# Nanobody mutations against a DUF317 domain-containing protein

Target, from the Nonomuraea glycinis DUF317 domain-containing protein: MHRRRWDAQARAEAAWLDGEYQDWTIMYGPYSRQFYALATWSAPKPVIVSAATVEELEEQLSWLGLAAA

Starting nanobody (VHH): QVQLQESGGGLVQAGGSLRLSCAASGSDFIILSADWDRQAPGKQRELVATIQVFGLTTYADSVKGRFTISRDNAKNTVYLQMNSLKPEDTAVYYCNAYVLFRGRSQDDYWGQGTQVTVSS

Here is the predicted structure of the unmutated complex.
Amino acid sequence: MHRRRWDAQARAEAAWLDGEYQDWTIMYGPYSRQFYALATWSAPKPVIVSAATVEELEEQLSWLGLAAA
Amino acid sequence: QVQLQESGGGLVQAGGSLRLSCAASGSDFIILSADWDRQAPGKQRELVATIQVFGLTTYADSVKGRFTISRDNAKNTVYLQMNSLKPEDTAVYYCNAYVLFRGRSQDDYWGQGTQVTVSS
Repeated sequence: MHRRRWDAQARAEAAWLDGEYQDWTIMYGPYSRQFYALATWSAPKPVIVSAATVEELEEQLSWLGLAAA
Repeated sequence: QVQLQESGGGLVQAGGSLRLSCAASGSDFIILSADWDRQAPGKQRELVATIQVFGLTTYADSVKGRFTISRDNAKNTVYLQMNSLKPEDTAVYYCNAYVLFRGRSQDDYWGQGTQVTVSS
């Protein structure tokens, strides 16, 4: 099925991004077809970002990093 | 240094609608995550809806399809559109915001609550 090929690529991209960001756990949701970034620093409550593409996700994370600087 | 002001509560007939607002004021912050909670007399506080910094939302099962949380980042305001209201929705509604300040500090703020009363 075409979905298995796209899911495998997306999971590989998410795993690569997860290794690049210390402040985020990055994963792909195959049912939603979204990438998620879950902040590792967000106790007491979750902070979650989602995007349809890795490019969009990275733009959002970059914006948050600049806002916090 | 952030203050939350809720508004929009009141008395409404079953089947009606209300829109709650939560305006956040202060300097040099962004809202990372916001919630609406509610508490009816004699009951535990219940999470109603959440919205994340870029718009990801979640809802309690009891309000799915009837309530919509949204945010206007330019106004630092979070909304709860409440449609098809039922007497069971009667409660004090509280806004909560988890904010990020410059310099990476974060803090959690609550409003004082606004009463919603749904009559049959």

The site comprised a target loop (Trp41 to Pro46), the following strand (Val47 to Ser50), and a helix bearing Gln60, Trp63, Leu64 and Ala68 near the end of the chain. The nanobody's CDR2 lay against strand and helix, while CDR1 and CDR3 reached both the loop and the helix. Numbering is sequential along each chain and follows no antibody scheme.

All structures and outcomes here were computed, and none was measured in an assay. Each mutant was made from the running best and compared with it.

## Leu100Trp

CDR3 Leu100, which rested against the target's Ala68, became tryptophan. The predicted effect was negative, and leucine stayed. The mutant could not be placed reliably on the target, perhaps because an indole was too bulky beside the end of the helix.

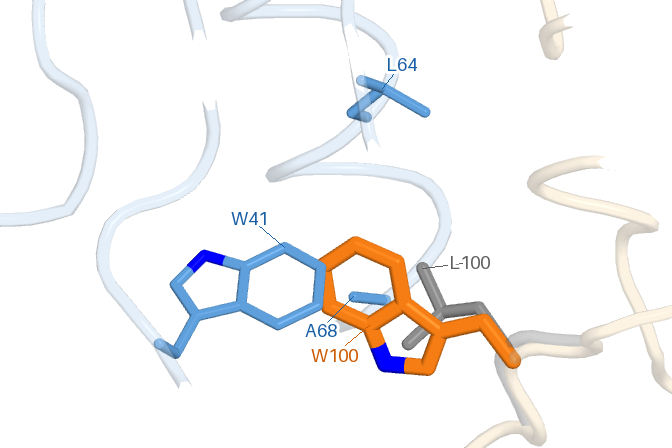
Leu100Trp, with the old side chain in gray, the new one in orange, and target Trp41, Leu64 and Ala68 in blue. Only one of the repeated predictions is pictured each time, with dashes for its possible hydrogen bonds; the text follows the consensus of the predictions, so the two can differ.

## Gln106Lys

Lysine replaced CDR3 Gln106, which lay against target Trp41. The mutant was more likely to bind, by the model, and became the running best.

Lys106 kept that contact. Elsewhere, binder Ser33 and Asp108 gained contacts with target Lys45 and Pro44 respectively, while binder Arg104 lost a salt bridge to target Asp23. Lysine's long aliphatic stem and positive tip may have suited the electron-rich tryptophan ring.

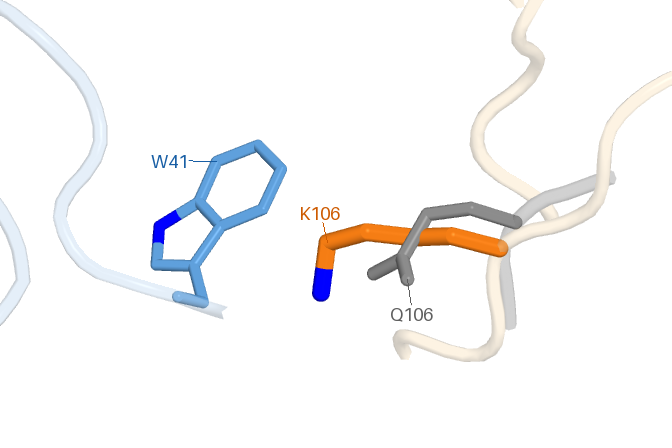
Gln106Lys beside target Trp41.

## Arg104Gly

Arg104 in CDR3, now only grazing target Ala68, was reduced to glycine. This mutant was far inferior by the score and was set aside. Its position on the target was uncertain. Glycine may have loosened the loop in this background, but the faint original contact did not explain so large a drop.

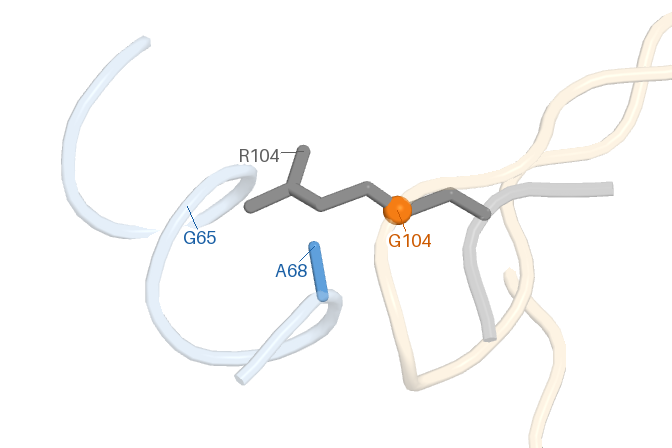
Arg104Gly with target Gly65 and Ala68.

## Ile30Leu

CDR1 Ile30, which touched Trp63 and Ala67 on the target helix, was exchanged for its isomer leucine. The predicted effect was strongly negative, so isoleucine remained. No dependable binding arrangement emerged. Since size and hydrophobicity hardly changed, the position of the side-chain branch probably mattered.

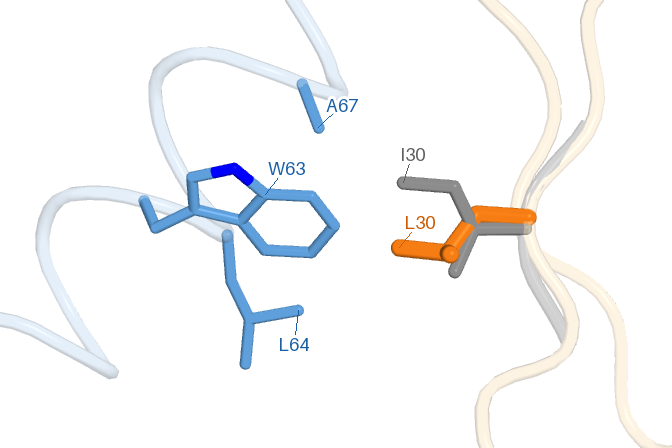
Ile30Leu laid onto the earlier design's pose, with target Trp63, Leu64 and Ala67.

## Ser33Val

Valine took the place of CDR1 Ser33, a neighbor of target Lys45. The result was superior by the score, making Ser33Val+Gln106Lys the running best.

Val33 touched target Val47 as well as Lys45, and binder Asp108 gained a salt bridge to that lysine. A small nonpolar side chain plausibly fitted between the target's valine and the lysine's hydrocarbon stem better than a hydroxyl had.

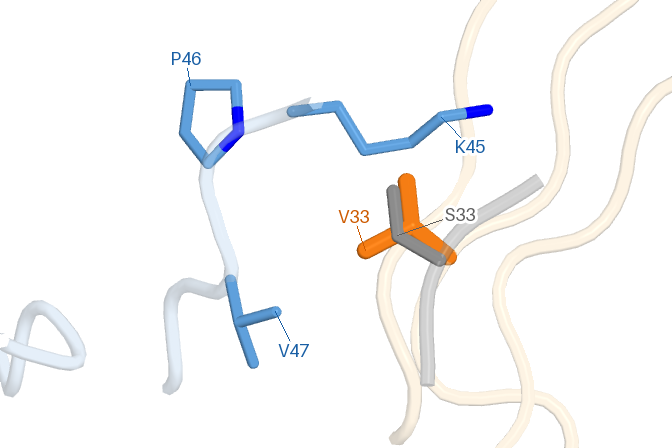
Ser33Val with target Lys45, Pro46 and Val47.

## Arg102Leu

CDR3 Arg102 brushed target Ala67, Ala68 and Ala69 before its mutation to leucine. By the model, binding became much less likely, and arginine was retained. The nanobody shifted, leaving Leu102 in faint contact with Ala67 alone. A long, charged side chain may have suited this peripheral position, although its light contacts offered little explanation.

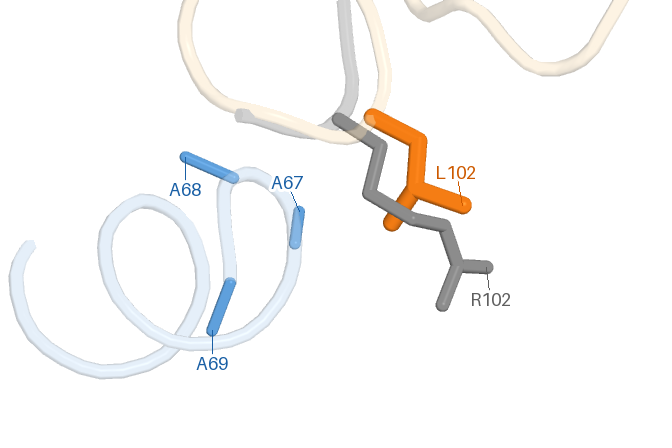
Arg102Leu near target Ala67, Ala68 and Ala69.

## Gln52Phe

Phenylalanine replaced CDR2 Gln52, which hydrogen-bonded to the backbone of target Pro46 and Ile48 and lay against Val47 and Ile48. The mutation had a large negative predicted effect and was dropped. The model found no convincing placement. A phenyl ring cannot make those hydrogen bonds, and it probably crowded the strand as well.

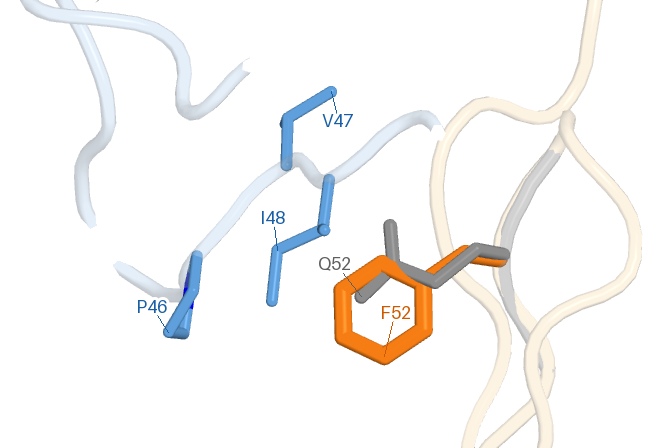
Gln52Phe superposed on the earlier design's pose, with target Pro46, Val47 and Ile48.

## Asp108Asn

CDR3 Asp108, which touched target Pro44 and formed a salt bridge with Lys45, became asparagine. The two designs were about level by the score, and the running best kept aspartate. Asn108 preserved the proline contact without the salt bridge, suggesting that the charge contributed little.

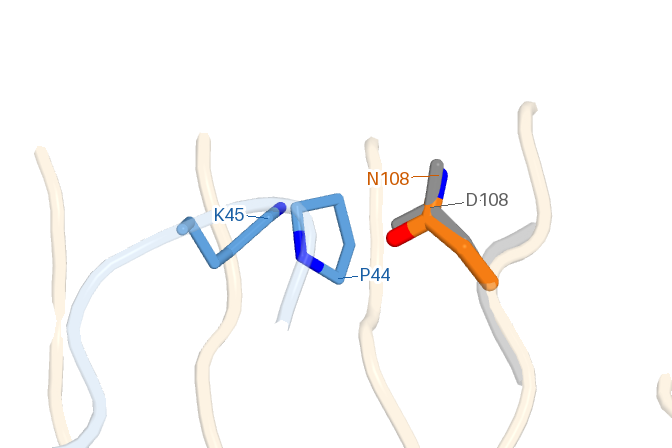
Asp108Asn beside target Pro44 and Lys45.

## Tyr98Trp

Tyr98 in CDR3 spanned target Ala43, Pro44, Lys45 and Val47, and was enlarged to tryptophan. The mutant was less likely to bind, by the model, and was not kept. Trp98 held the loop contacts but lost Val47, and binder Asp108 parted from target Pro44 and Lys45. The larger ring system apparently fitted poorly and disturbed its neighbor.

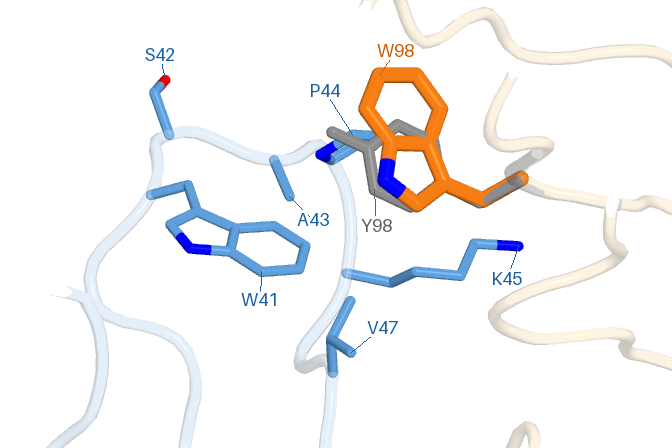
Tyr98Trp with target Trp41 through Lys45, and Val47.

## Arg104Gly on the Ser33Val+Gln106Lys background

Glycine again replaced binder Arg104, whose backbone now hydrogen-bonded to that of target Ala68. The predicted effect was positive, and Ser33Val+Arg104Gly+Gln106Lys became the running best.

Gly104 kept the hydrogen bond, which required no side chain. Only Ser33Val distinguished this mutant from the earlier Arg104Gly mutant. Valine may have settled the interface enough for glycine's flexibility to help, though the contacts did not establish why the outcome reversed.

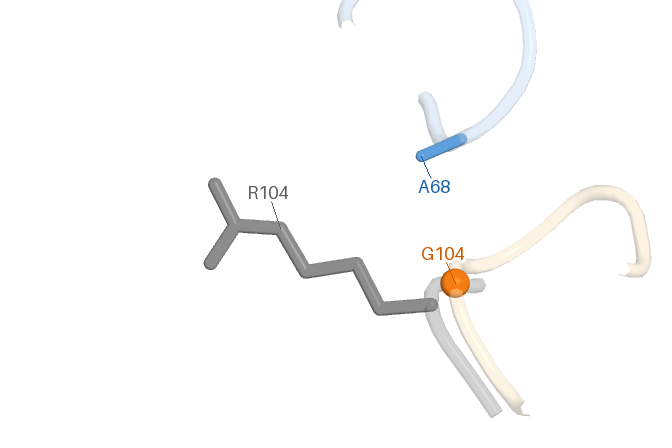
Arg104Gly beside target Ala68.

## Arg102Tyr

Binder Arg102, still skimming target Ala67, Ala68 and Ala69, was changed to tyrosine. By the score this was far inferior, and arginine stayed. The complex could not be modelled with confidence. As with leucine, losing the charge or the flexible reach may have been responsible.

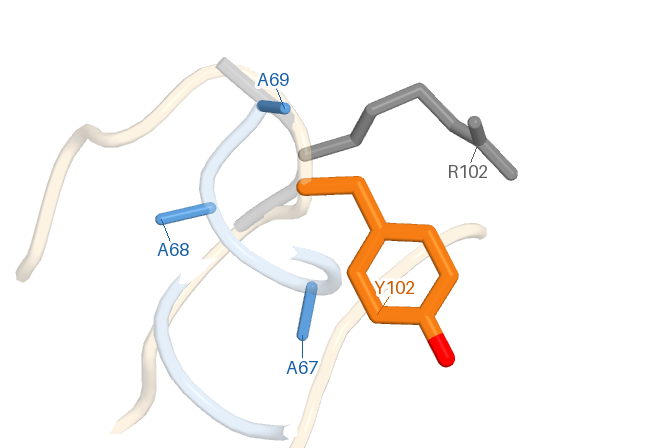
Arg102Tyr laid onto the earlier design's pose, with target Ala67, Ala68 and Ala69.

## Phe54Asn

Asparagine replaced CDR2 Phe54, which nestled among target Val49, Gln60, Trp63 and Leu64. The model rated the mutant much less likely to bind, and it was discarded. No well-defined complex was obtained. A small polar amide presumably could not fill the largely hydrophobic patch between strand and helix.

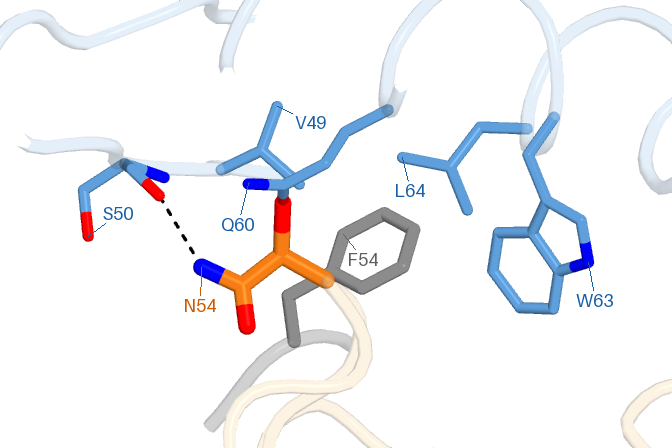
Phe54Asn with target Val49, Ser50, Gln60, Trp63 and Leu64.

## Val33Met

Binder Val33, in contact with target Lys45 and Val47, became methionine. A strongly negative predicted effect left valine in place. The nanobody's placement became unreliable. Taken with the serine comparison, this suggested a shallow space that accepted a compact nonpolar group but not a long one.

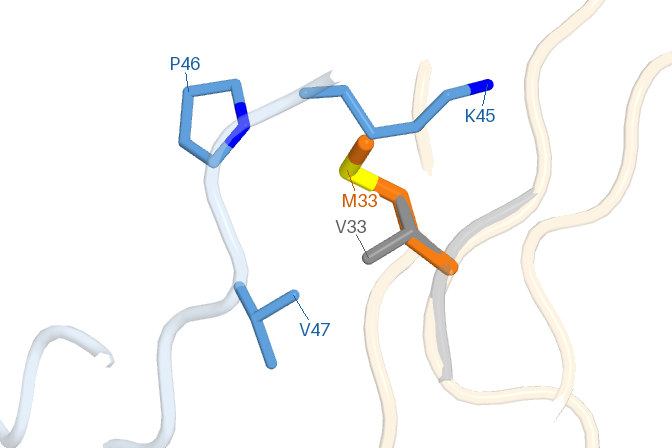
Val33Met superposed on the earlier design's pose, with target Lys45, Pro46 and Val47.

## Leu100Tyr

Tyrosine was substituted for binder Leu100, which sat against target Ala68. The mutant was inferior by the score and was not carried forward. Tyr100 still touched Ala68, but binder Gly104 lost its backbone hydrogen bond to that residue. Like tryptophan, tyrosine may have been too large for CDR3 to sit closely against the helix.

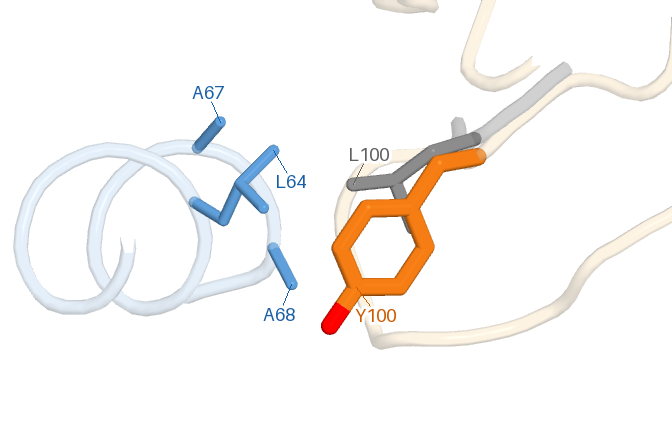
Leu100Tyr near target Leu64, Ala67 and Ala68.

## Gly103Ser

CDR3 Gly103, joined to target Ala68 by a hydrogen bond between backbones, became serine. Binding was far less likely, by the model, so glycine remained. Ser103 made no lasting target contact, and binder Gly104 also lost its bond to Ala68. The loop probably needed a backbone conformation that glycine adopts most easily.

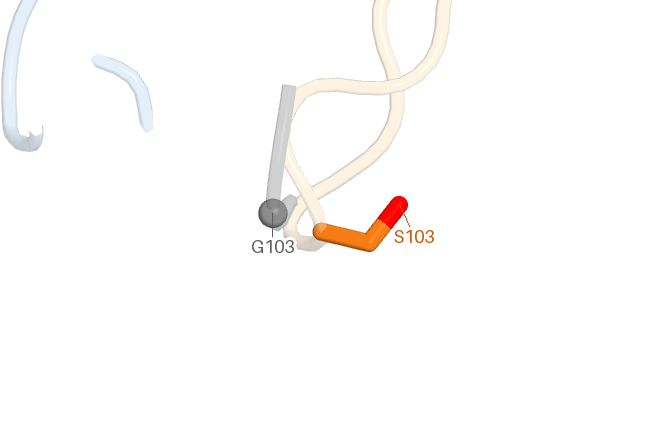
Gly103Ser, with the old binder laid onto the new pose and no target residue close enough to draw.

## Asp108Tyr

Tyrosine replaced binder Asp108, the partner of target Pro44 and Lys45. The predicted effect was large and negative, and the running best stood.

Tyr108 found no stable contact, the nanobody moved, and binder Val33, Asn96 and Tyr98 all lost their hold on target Lys45. Because neutral asparagine had been tolerated, bulk was a likelier cause than loss of charge.

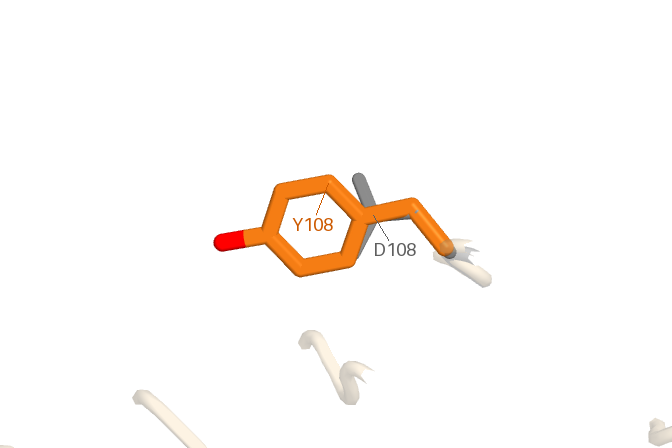
Asp108Tyr, with the old binder superposed on the new pose and no target residue near enough to show.

## Gly104Met

Binder Gly104, whose backbone bonded to that of target Ala68, was mutated to methionine. The score placed this mutant as inferior, and glycine was kept. Met104 leaned against Ala68 but lacked the hydrogen bond, suggesting that side-chain contact was a poor substitute for backbone pairing here.

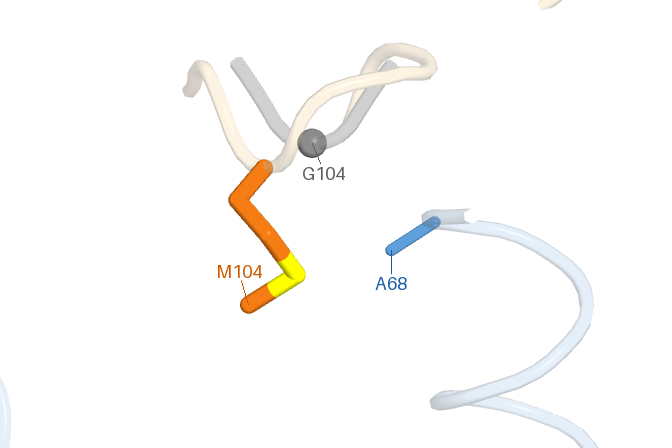
Gly104Met beside target Ala68.

## Tyr98Ala

Binder Tyr98, lying across target Ala43, Pro44, Lys45 and Val47, was shortened to alanine. The predicted effect was negative, and tyrosine was retained. Ala98 reached only Lys45, and binder Asp108 lost its salt bridge to that lysine. With tryptophan also inferior, tyrosine appeared to be about the size this surface accommodated.

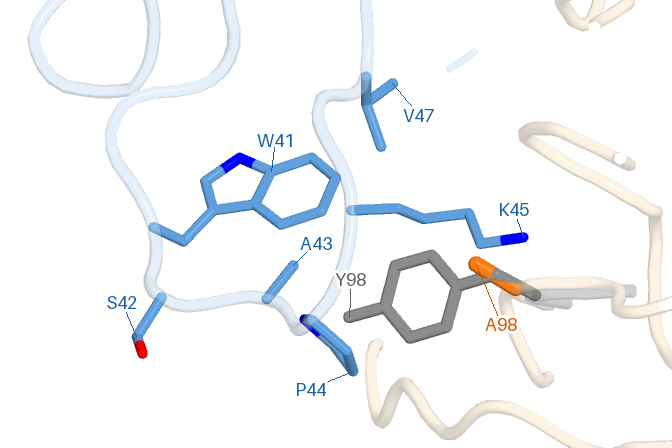
Tyr98Ala with target Trp41 through Lys45, and Val47.

## Ser33Val+Arg104Gly+Gln106Lys

The best design overall: QVQLQESGGGLVQAGGSLRLSCAASGSDFIILVADWDRQAPGKQRELVATIQVFGLTTYADSVKGRFTISRDNAKNTVYLQMNSLKPEDTAVYYCNAYVLFRGGSKDDYWGQGTQVTVSS

This triple mutant was far more likely to bind than the starting nanobody, by the model, although its interface was predicted with only moderate confidence.

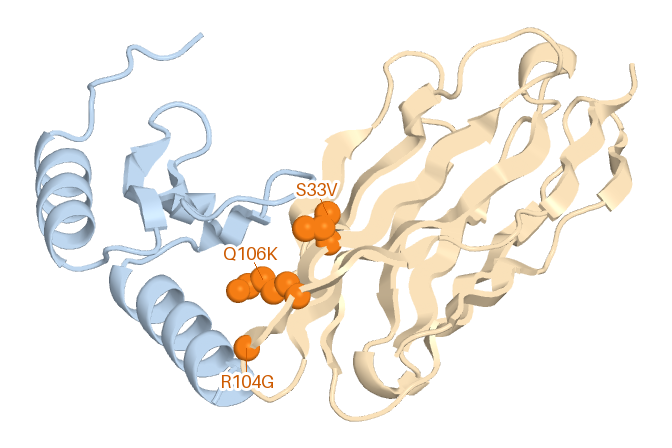
The final complex, with the target in pale blue, the nanobody in pale orange, and side chains that differ from the start as orange spheres.

## What the predictions favored

Along the target's strand and helix, the predictions favored binder Gln52 for hydrogen bonds to the backbone, Phe54 for the hydrophobic patch, and beta-branched Ile30 against target Trp63. The one replacement tried at each was very costly. Binder Val53 and Leu56 added nonpolar contacts but were not varied.

Around target Lys45, the preferred binder residues were a compact nonpolar valine at 33, tyrosine at 98, and a small polar aspartate or asparagine at 108. Binder Asp35 and Asn96, also unvaried, gave that lysine a salt bridge and a hydrogen bond. Against target Trp41, lysine was favored over glutamine at binder position 106.

At target Ala68, the predictions favored leucine at binder position 100 and backbone hydrogen bonds from Gly103 and Gly104, with Arg102 kept despite its sparse contacts. Glycine at 104 helped only with Val33 present.

The changes to avoid, by the model, were added bulk at binder positions 33, 52, 98, 100 and 108, a small polar residue at 54, leucine at 30, hydrophobic replacements at 102, and side chains at 103 or 104 that disrupted backbone pairing with the target.